# Side-chain swaps in a minibinder against a DUF302 domain-containing protein

Target, a DUF302 domain-containing protein from Pseudomonadota: MKYIVKSNKSALESVEAIKTAAVANKFGVLHVHDLQNTLISKGFPFGSAAFALDVCNPQKAIEVLSFDISMAMVLPCKISVWEKDGSAFIGMVRPTAQLALLNDSEELSEAAGEVEATLIRIIDEAAA

Starting binder, 69 residues: SRLDELLEEFIREAGLSEADERELRRAVRRGDADAAWDVMARNPGLQTEELMSAFHALMLELALRVRNQ

The two are predicted to dock like this:
């Protein structure tokens, strides 16, 4: 259901490495949500780094949404970075797992598989 | 056209070298998304949220045009 790796970098370094790896694989990081900073800014002390990144390939997004517009429920793709016990981790819910909950189309299953393979490459490169 | 507007707006904001600007213009004219992504890959300083959003809008419009051809 999920894909998680330990990063050899800090959480912040991992976020920057994901941006670079994503562009090399034709994905753009469109937004980085800093969950820790959001909580602190609202008055809740929170000592662990956590980031949620929105990543998208426009051609794949058009392909998927043109086939089934309700896939907007799971787009853009999300990659997360967090710290636990002094280590940083990068992870995602697998696109193939998300699709299996929403749709049984063979065309969407193939597209989700291609996106998932690419996101795994992005994650592995960023964690190296 | 909307594609031309998005391209010119991105170029105005990005500050690409003359060579990379020419390459991007050529890629967009030809509908060559991979070449456009390669320009971004060579320019890591442009991977800010603001510039990536602008590039995404450009690439989305390009993908729609290529699909409709």
């Amino acid at each position: 259901m999920k894909y998680i790796v330990k990063s050899n970098k800090s959480a912040l370094e991992s976020v920057e490495a994901i941006k670079t790896a994503a562009v090399a694989n034709k994905f753009g990081v469109l937004h980085v949500h800093d969950l820790q900073n959001t909580l602190i800014s609202k008055g809740f002390p929170f000592g662990s780094a956590a980031f949620a990144l929105d990543v998208c390939n426009p051609q794949k997004a058009i392909e998927v949404l043109s086939f089934d517009i309700s896939m907007a429920m799971v787009l853009p793709c999300k990659i997360s970075v967090w710290e636990k016990d002094g280590s940083a981790f990068i992870g995602m819910v697998r696109p193939t797992a998300q699709l299996a909950l929403l749709n049984d189309s063979e065309e969407l299953s193939e597209a989700a598989g291609e996106v998932e393979a690419t996101l795994i490459r992005i994650i592995d490169e960023a964690a190296a | 056209s909307r594609l031309d507007e998005l391209l010119e707006e991105f170029i105005r904001e990005a500050g690409l070298s003359e060579a990379d600007e020419r390459e991007l213009r050529r890629a967009v004219r030809r509908g060559d998304a991979d070449a456009a992504w390669d320009v971004m890959a060579r320019n890591p300083g442009l991977q800010t949220e603001e510039l990536m959003s602008a590039f995404h809008a450009l690439m989305l419009e390009l993908a729609l045009r290529v699909r409709n051809q």

The site on the target has three parts: a helix and loop carrying V23, K26 and F27, a strand running from G28 to V32, and a patch where C56 adjoins the helical residues P58, Q59 and I62. The binder covers them mainly with its helices 3 and 4. All structures and binding changes described here are computed predictions, not laboratory measurements.

Each step makes one or two swaps in the parent, meaning the best design up to that point, and is compared with it. Target residues are labelled as such, and all others belong to the binder.

## Around target H31 and V23

The first step is E49Y, in helix 4. Seemingly, the variant's predicted affinity is far lower than that of the starting design. E49 lies against target H31 and forms a hydrogen bond with it. The tyrosine variant cannot be placed reliably on the target, so a poor fit for the bulky ring is only an inference. E49 stays.

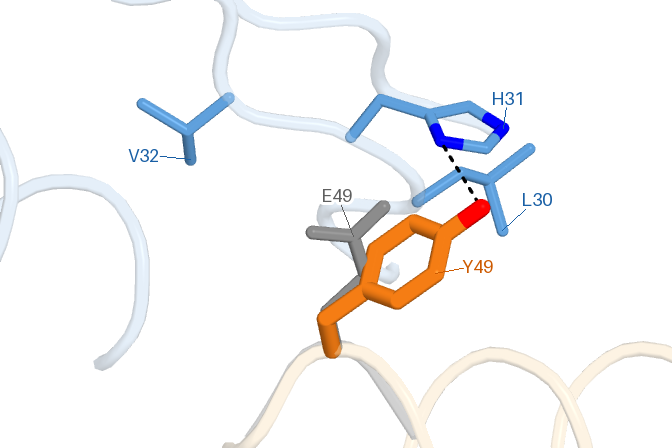
E49Y beside target L30, H31 and V32, with the old side chain in gray, the new one in orange and target residues in blue. Only one of the repeated predictions is pictured each time, with dashes for its possible hydrogen bonds; the text counts only contacts that most of the models share.

Next comes A41G, in helix 3. All told, the variant is predicted to bind about as well as the parent. Alanine and glycine both only graze target V23, so the methyl group probably adds little to the interface. The swap is not kept.

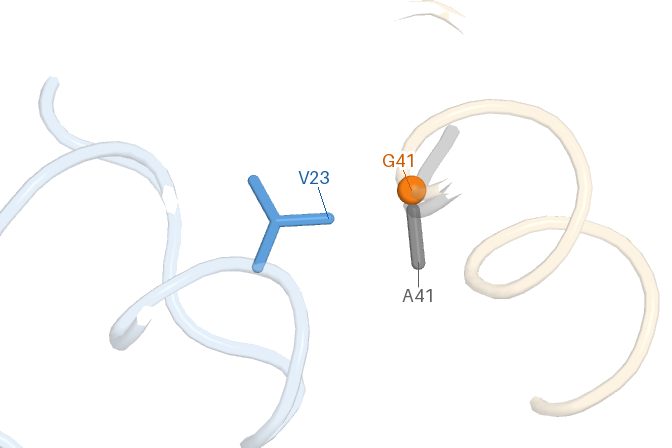
A41G and target V23.

Once the neighbouring swap M40W is made, binding is expected to decrease relative to the parent. M40 has only marginal contact with target V23, and the variant has no dependable modelled placement. The large, rigid indole may not fit where a flexible methionine does, although no contact shows this. M40 is retained.

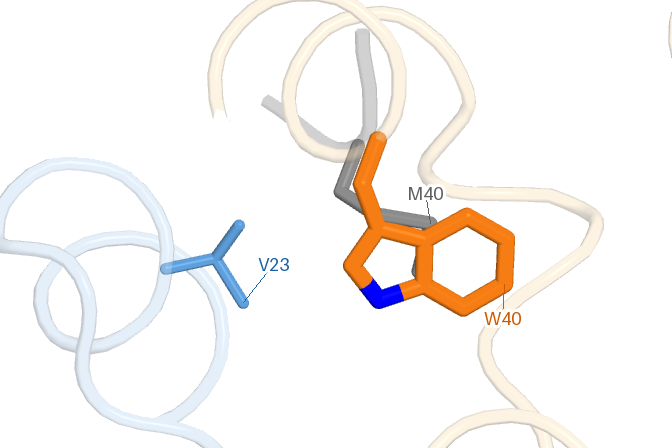
M40W and target V23.

## The target helix bearing P58, Q59 and I62

If L60M and A63V are made together in helix 4, binding is likely to be better. M60 rests on target P58 and I62, as the leucine does. V63 packs against target Q59 and I62, which alanine scarcely reaches. The added nonpolar surface at position 63 is a plausible cause, but methionine may also fit its site better, and neither swap is tested alone. Both enter the parent.

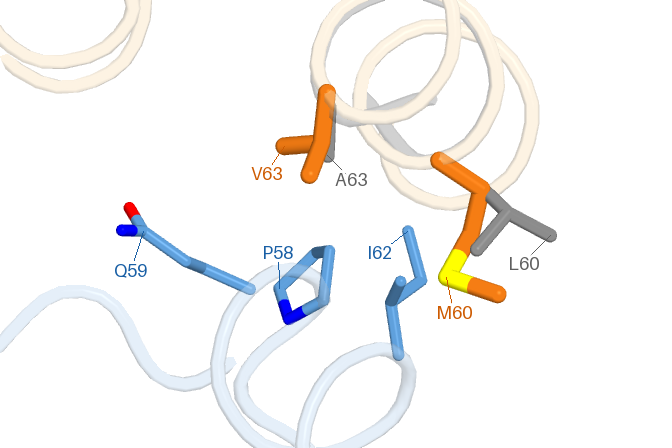
L60M and A63V with target P58, Q59 and I62.

The following step, A33T in helix 3, seemingly raises the predicted affinity. A33 has no consistent contact with the target, whereas the larger threonine just brushes target Q59. So light a touch does not readily explain the gain. T33 is carried forward.

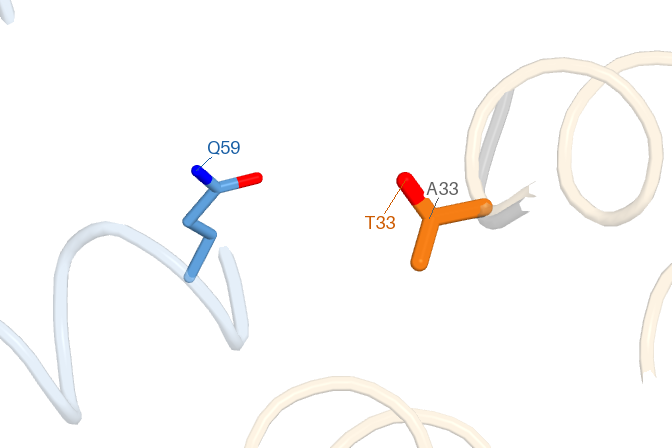
A33T and target Q59.

## Helix 4 along the target strand

M52S and H56W are introduced as a pair. All told, the variant is predicted to bind far more weakly. M52 lies against target V23 and G28, while the short, polar serine gives up both and only skims target V29 and L30. W56 keeps the histidine's contacts with target L30, C56 and P58 and adds a hydrogen bond to the backbone of target C56. Q47, in a binder loop, also gains contact with target K19. These additions apparently fail to offset the lost methionine packing, the bulk of tryptophan, or both. Neither swap is kept.

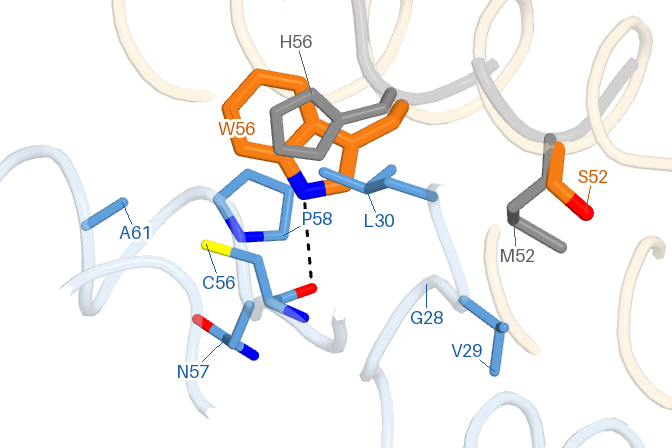
H56W and M52S with target G28 to L30, C56 to P58, and A61.

Once M52V is made on its own, binding is expected to fall below the parent's. Valine still meets target G28 but no longer packs against target V23. Serine loses that contact too, which suggests that position 52 needs reach as well as nonpolar character. M52 stays.

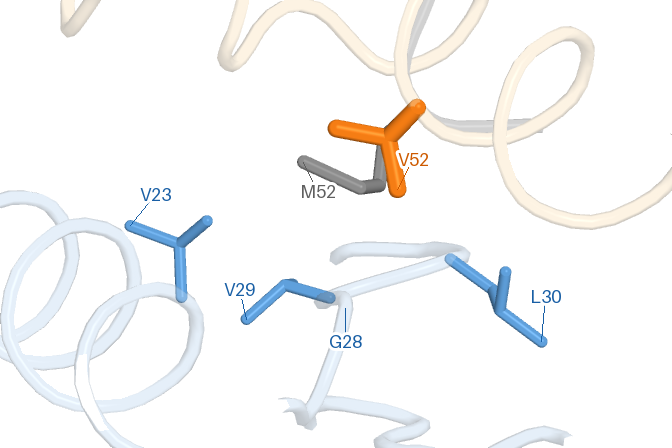
M52V with target V23, G28, V29 and L30.

If S53R is made, binding is likely to be far better. Serine hardly reaches target L30. Arginine lies along target L30 and H31 and forms a hydrogen bond with the backbone of target L30, while E49 gains contact with the same leucine. Arginine plausibly suits this strand because its long stem can cover side chains while its guanidinium tip donates to an exposed backbone carbonyl. R53 joins T33, M60 and V63 in the parent.

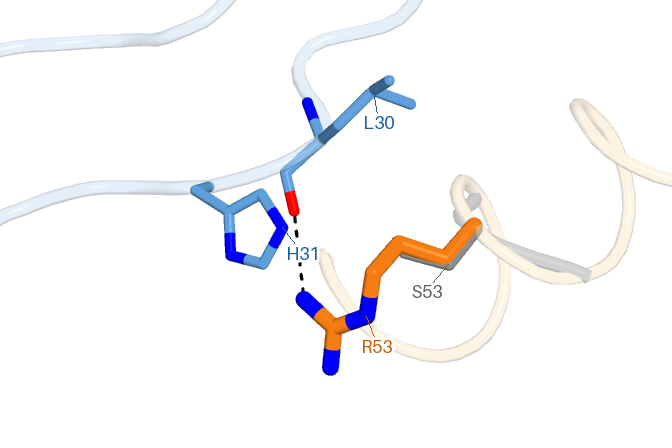
S53R with target L30 and H31.

The next swap is E49K. Seemingly, the computed affinity is far lower than the parent's. In this parent, E49 packs against target L30, H31 and V32 and forms a hydrogen bond with the backbone of target V32. Lysine engages only target H31, through packing and a hydrogen bond, and R53 loses its packing on target L30 and H31. Lysine cannot accept a backbone hydrogen bond, and its positive charge may repel R53, one helical turn away. The parent is unchanged.

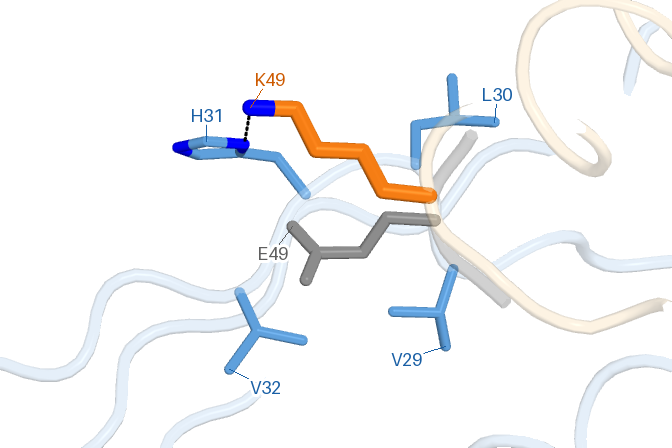
E49K with target V29, L30, H31 and V32.

## Target K26, the C56 patch and the strand

D34N replaces an acid in helix 3 with its amide. All told, the variant is predicted to bind much as the parent does. The salt bridge between D34 and target K26 gives way to simple packing on that lysine. The charge pair therefore appears to contribute little, as is common for salt bridges near solvent. D34 is retained.

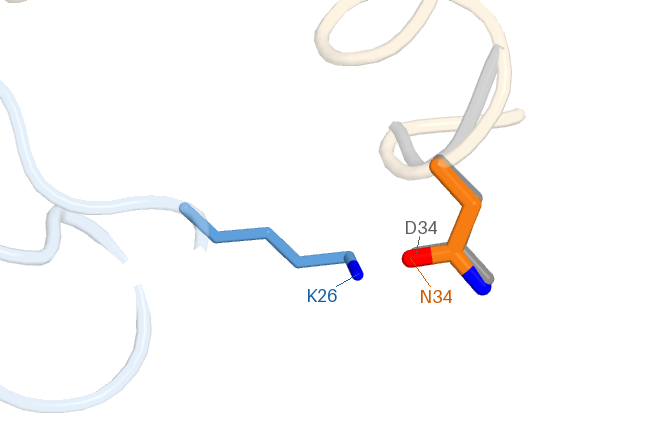
D34N and target K26.

With H56M in helix 4, binding is expected to decrease. Methionine meets target L30, C56 and P58 just as histidine does, but M52 loses its contact with target V23. The compact, flat imidazole may fit this surface better and help keep the neighbouring M52 in position. H56 stays.

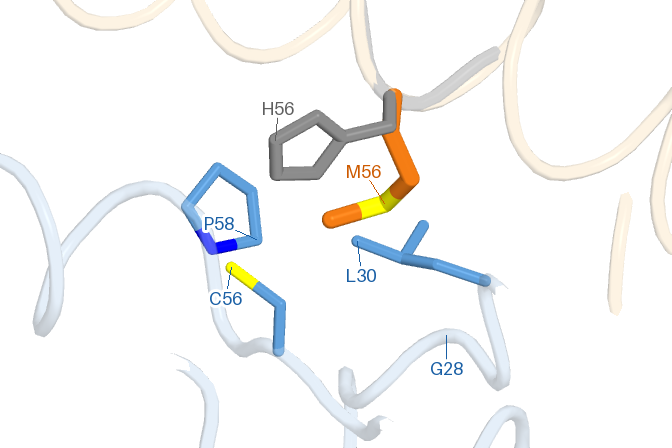
H56M with target G28, L30, C56 and P58.

If D34L and E49D are made together, binding is likely to be far poorer. Leucine cannot form the salt bridge and makes only glancing contact with target K26. D49 preserves the glutamate's packing on target L30, H31 and V32, along with the backbone hydrogen bond. The visible change is at position 34, but this step alone cannot divide the loss between the swaps. Both are dropped.

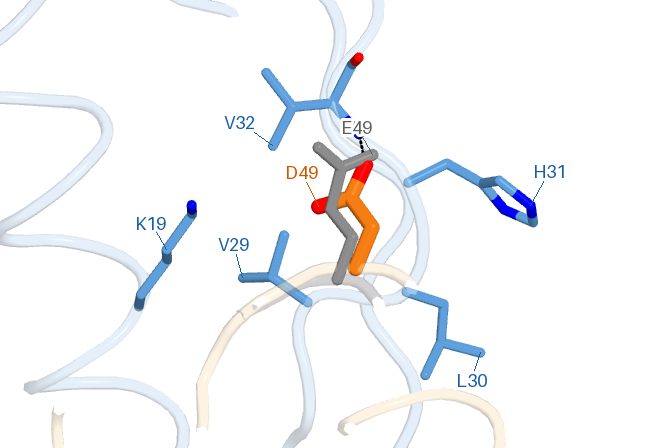
E49D in the double swap, with target K19 and V29 to V32.

E49D is then made alone. Its predicted affinity is seemingly lower than the parent's, though the drop is smaller than for the pair. The strand contacts again persist and D34 gains packing on target K26, so the contacts do not explain the loss. The shorter aspartate may reach the backbone with poorer geometry. Comparing the two steps suggests that D34L carries a further cost, at least alongside D49. E49 is retained.

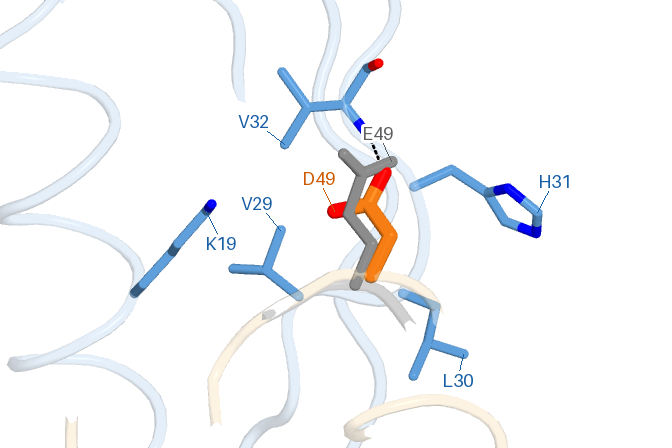
E49D alone, with target K19 and V29 to V32.

E49T puts a small, neutral side chain at the same position. All told, predicted binding is about the same as the parent's. Threonine lacks the hydrogen bond to target V32 and packs against target V29, L30 and H31. Neither that bond nor a negative charge seems essential, perhaps because the branched side chain compensates through its own packing. The parent keeps E49.

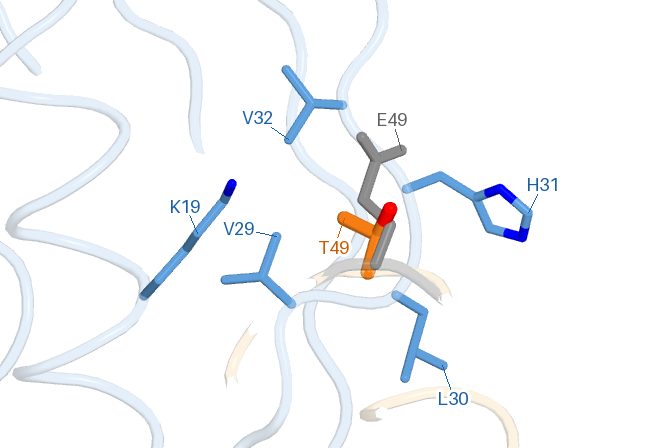
E49T with target K19 and V29 to V32.

## Both ends of helix 4 and the face of helix 3

Once M60Y is made, binding is expected to weaken relative to the parent. Tyrosine keeps the contacts with target P58 and I62 and adds target A61. Elsewhere, M52 trades target V23 for target L30, H56 gains target G28, and D34 packs on target K26. The ring may nudge the binder into a less favorable seating despite these added contacts. M60 stays.

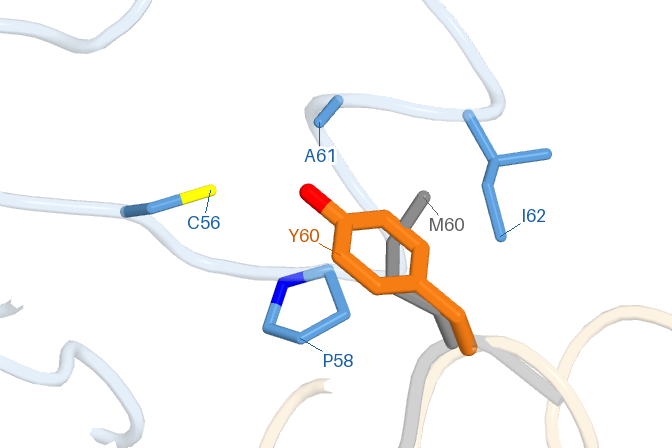
M60Y with target C56, P58, A61 and I62.

If E49A is combined with R53M, binding is likely to be much poorer. Alanine only grazes target V29, L30 and H31, while methionine keeps target L30 but loses target H31. The hydrogen bonds from both positions to the strand backbone disappear. The pair probably loosens the hold on the strand, although the share of each swap is unknown. Neither is adopted.

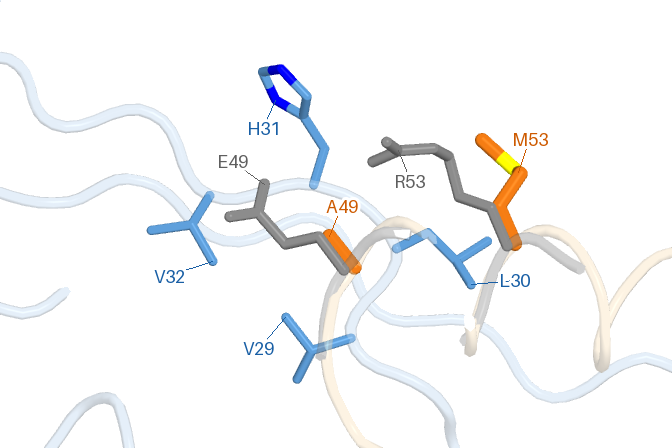
E49A and R53M with target V29, L30, H31 and V32.

Another step pairs E49K with L64I. Seemingly, the modelled affinity is far below the parent's. K49 is left with a hydrogen bond to target H31, and R53 again loses its packing on target L30 and H31. I64 scarcely reaches target I62, on which the leucine rests. E49K alone already gives a large predicted loss, so the effect of L64I cannot be judged. The parent stands.

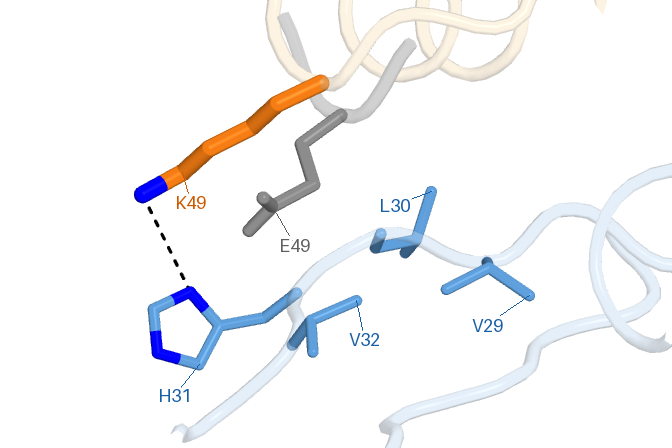
E49K in the double swap, with target V29 to V32.

W37E replaces an aromatic side chain in helix 3 with an acidic one. All told, the variant is predicted to bind far more weakly. W37 spans target V23, K26, F27 and P58, linking two parts of the site. With glutamate, no reliable bound arrangement emerges. The likely reason is that a smaller, charged side chain cannot cover this largely nonpolar surface, even with target K26 nearby. W37 is retained.

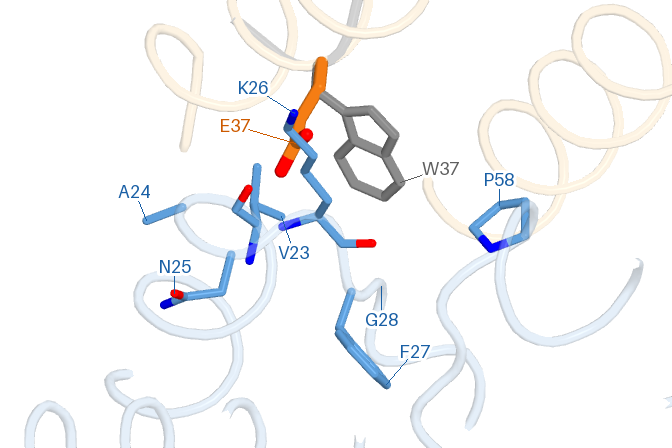
W37E, with the variant laid onto the parent's pose, beside target V23 to G28 and P58.

## The interface as a whole

The best design of the series carries A33T, S53R, L60M and A63V. It is predicted to bind far better than the starting design, and its interface is modelled with confidence.

Its sequence: SRLDELLEEFIREAGLSEADERELRRAVRRGDTDAAWDVMARNPGLQTEELMRAFHALMMELVLRVRNQ

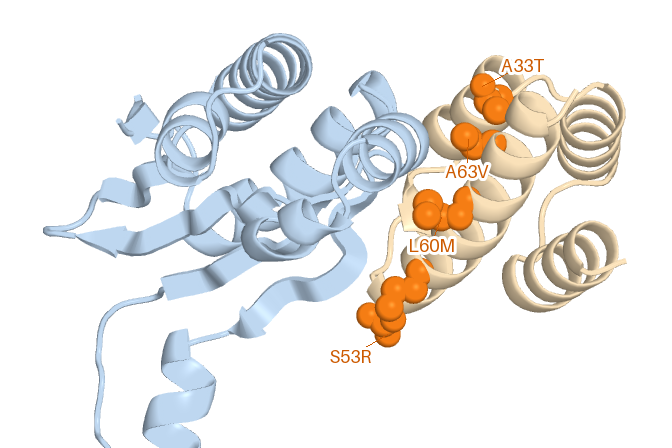
The whole final complex, with the target in pale blue, the binder in pale orange and side chains that differ from the start as orange spheres.

The predictions favor a largely nonpolar core on this target. A broad aromatic side chain, W37, bridges target V23, F27 and P58. The long M52 reaches target V23, and the compact ring of H56 sits on target L30, C56 and P58. Around target I62, medium-sized nonpolar side chains do well, with M60 and V63 favored as a pair.

Along the target strand, the predictions favor arginine at position 53, which combines packing with a backbone hydrogen bond, and glutamate or threonine at position 49. At the margins, threonine is preferred to alanine at position 33 for unclear reasons, position 34 accepts aspartate or asparagine, and position 41 accepts alanine or glycine.

They disfavor glutamate at position 37, shorter side chains at 52, methionine at 56, and lysine, tyrosine or, less severely, aspartate at 49. Large rings at positions 40 and 60 also fare worse. Added contacts alone are a poor guide, since several variants gain them and are still predicted to bind more weakly.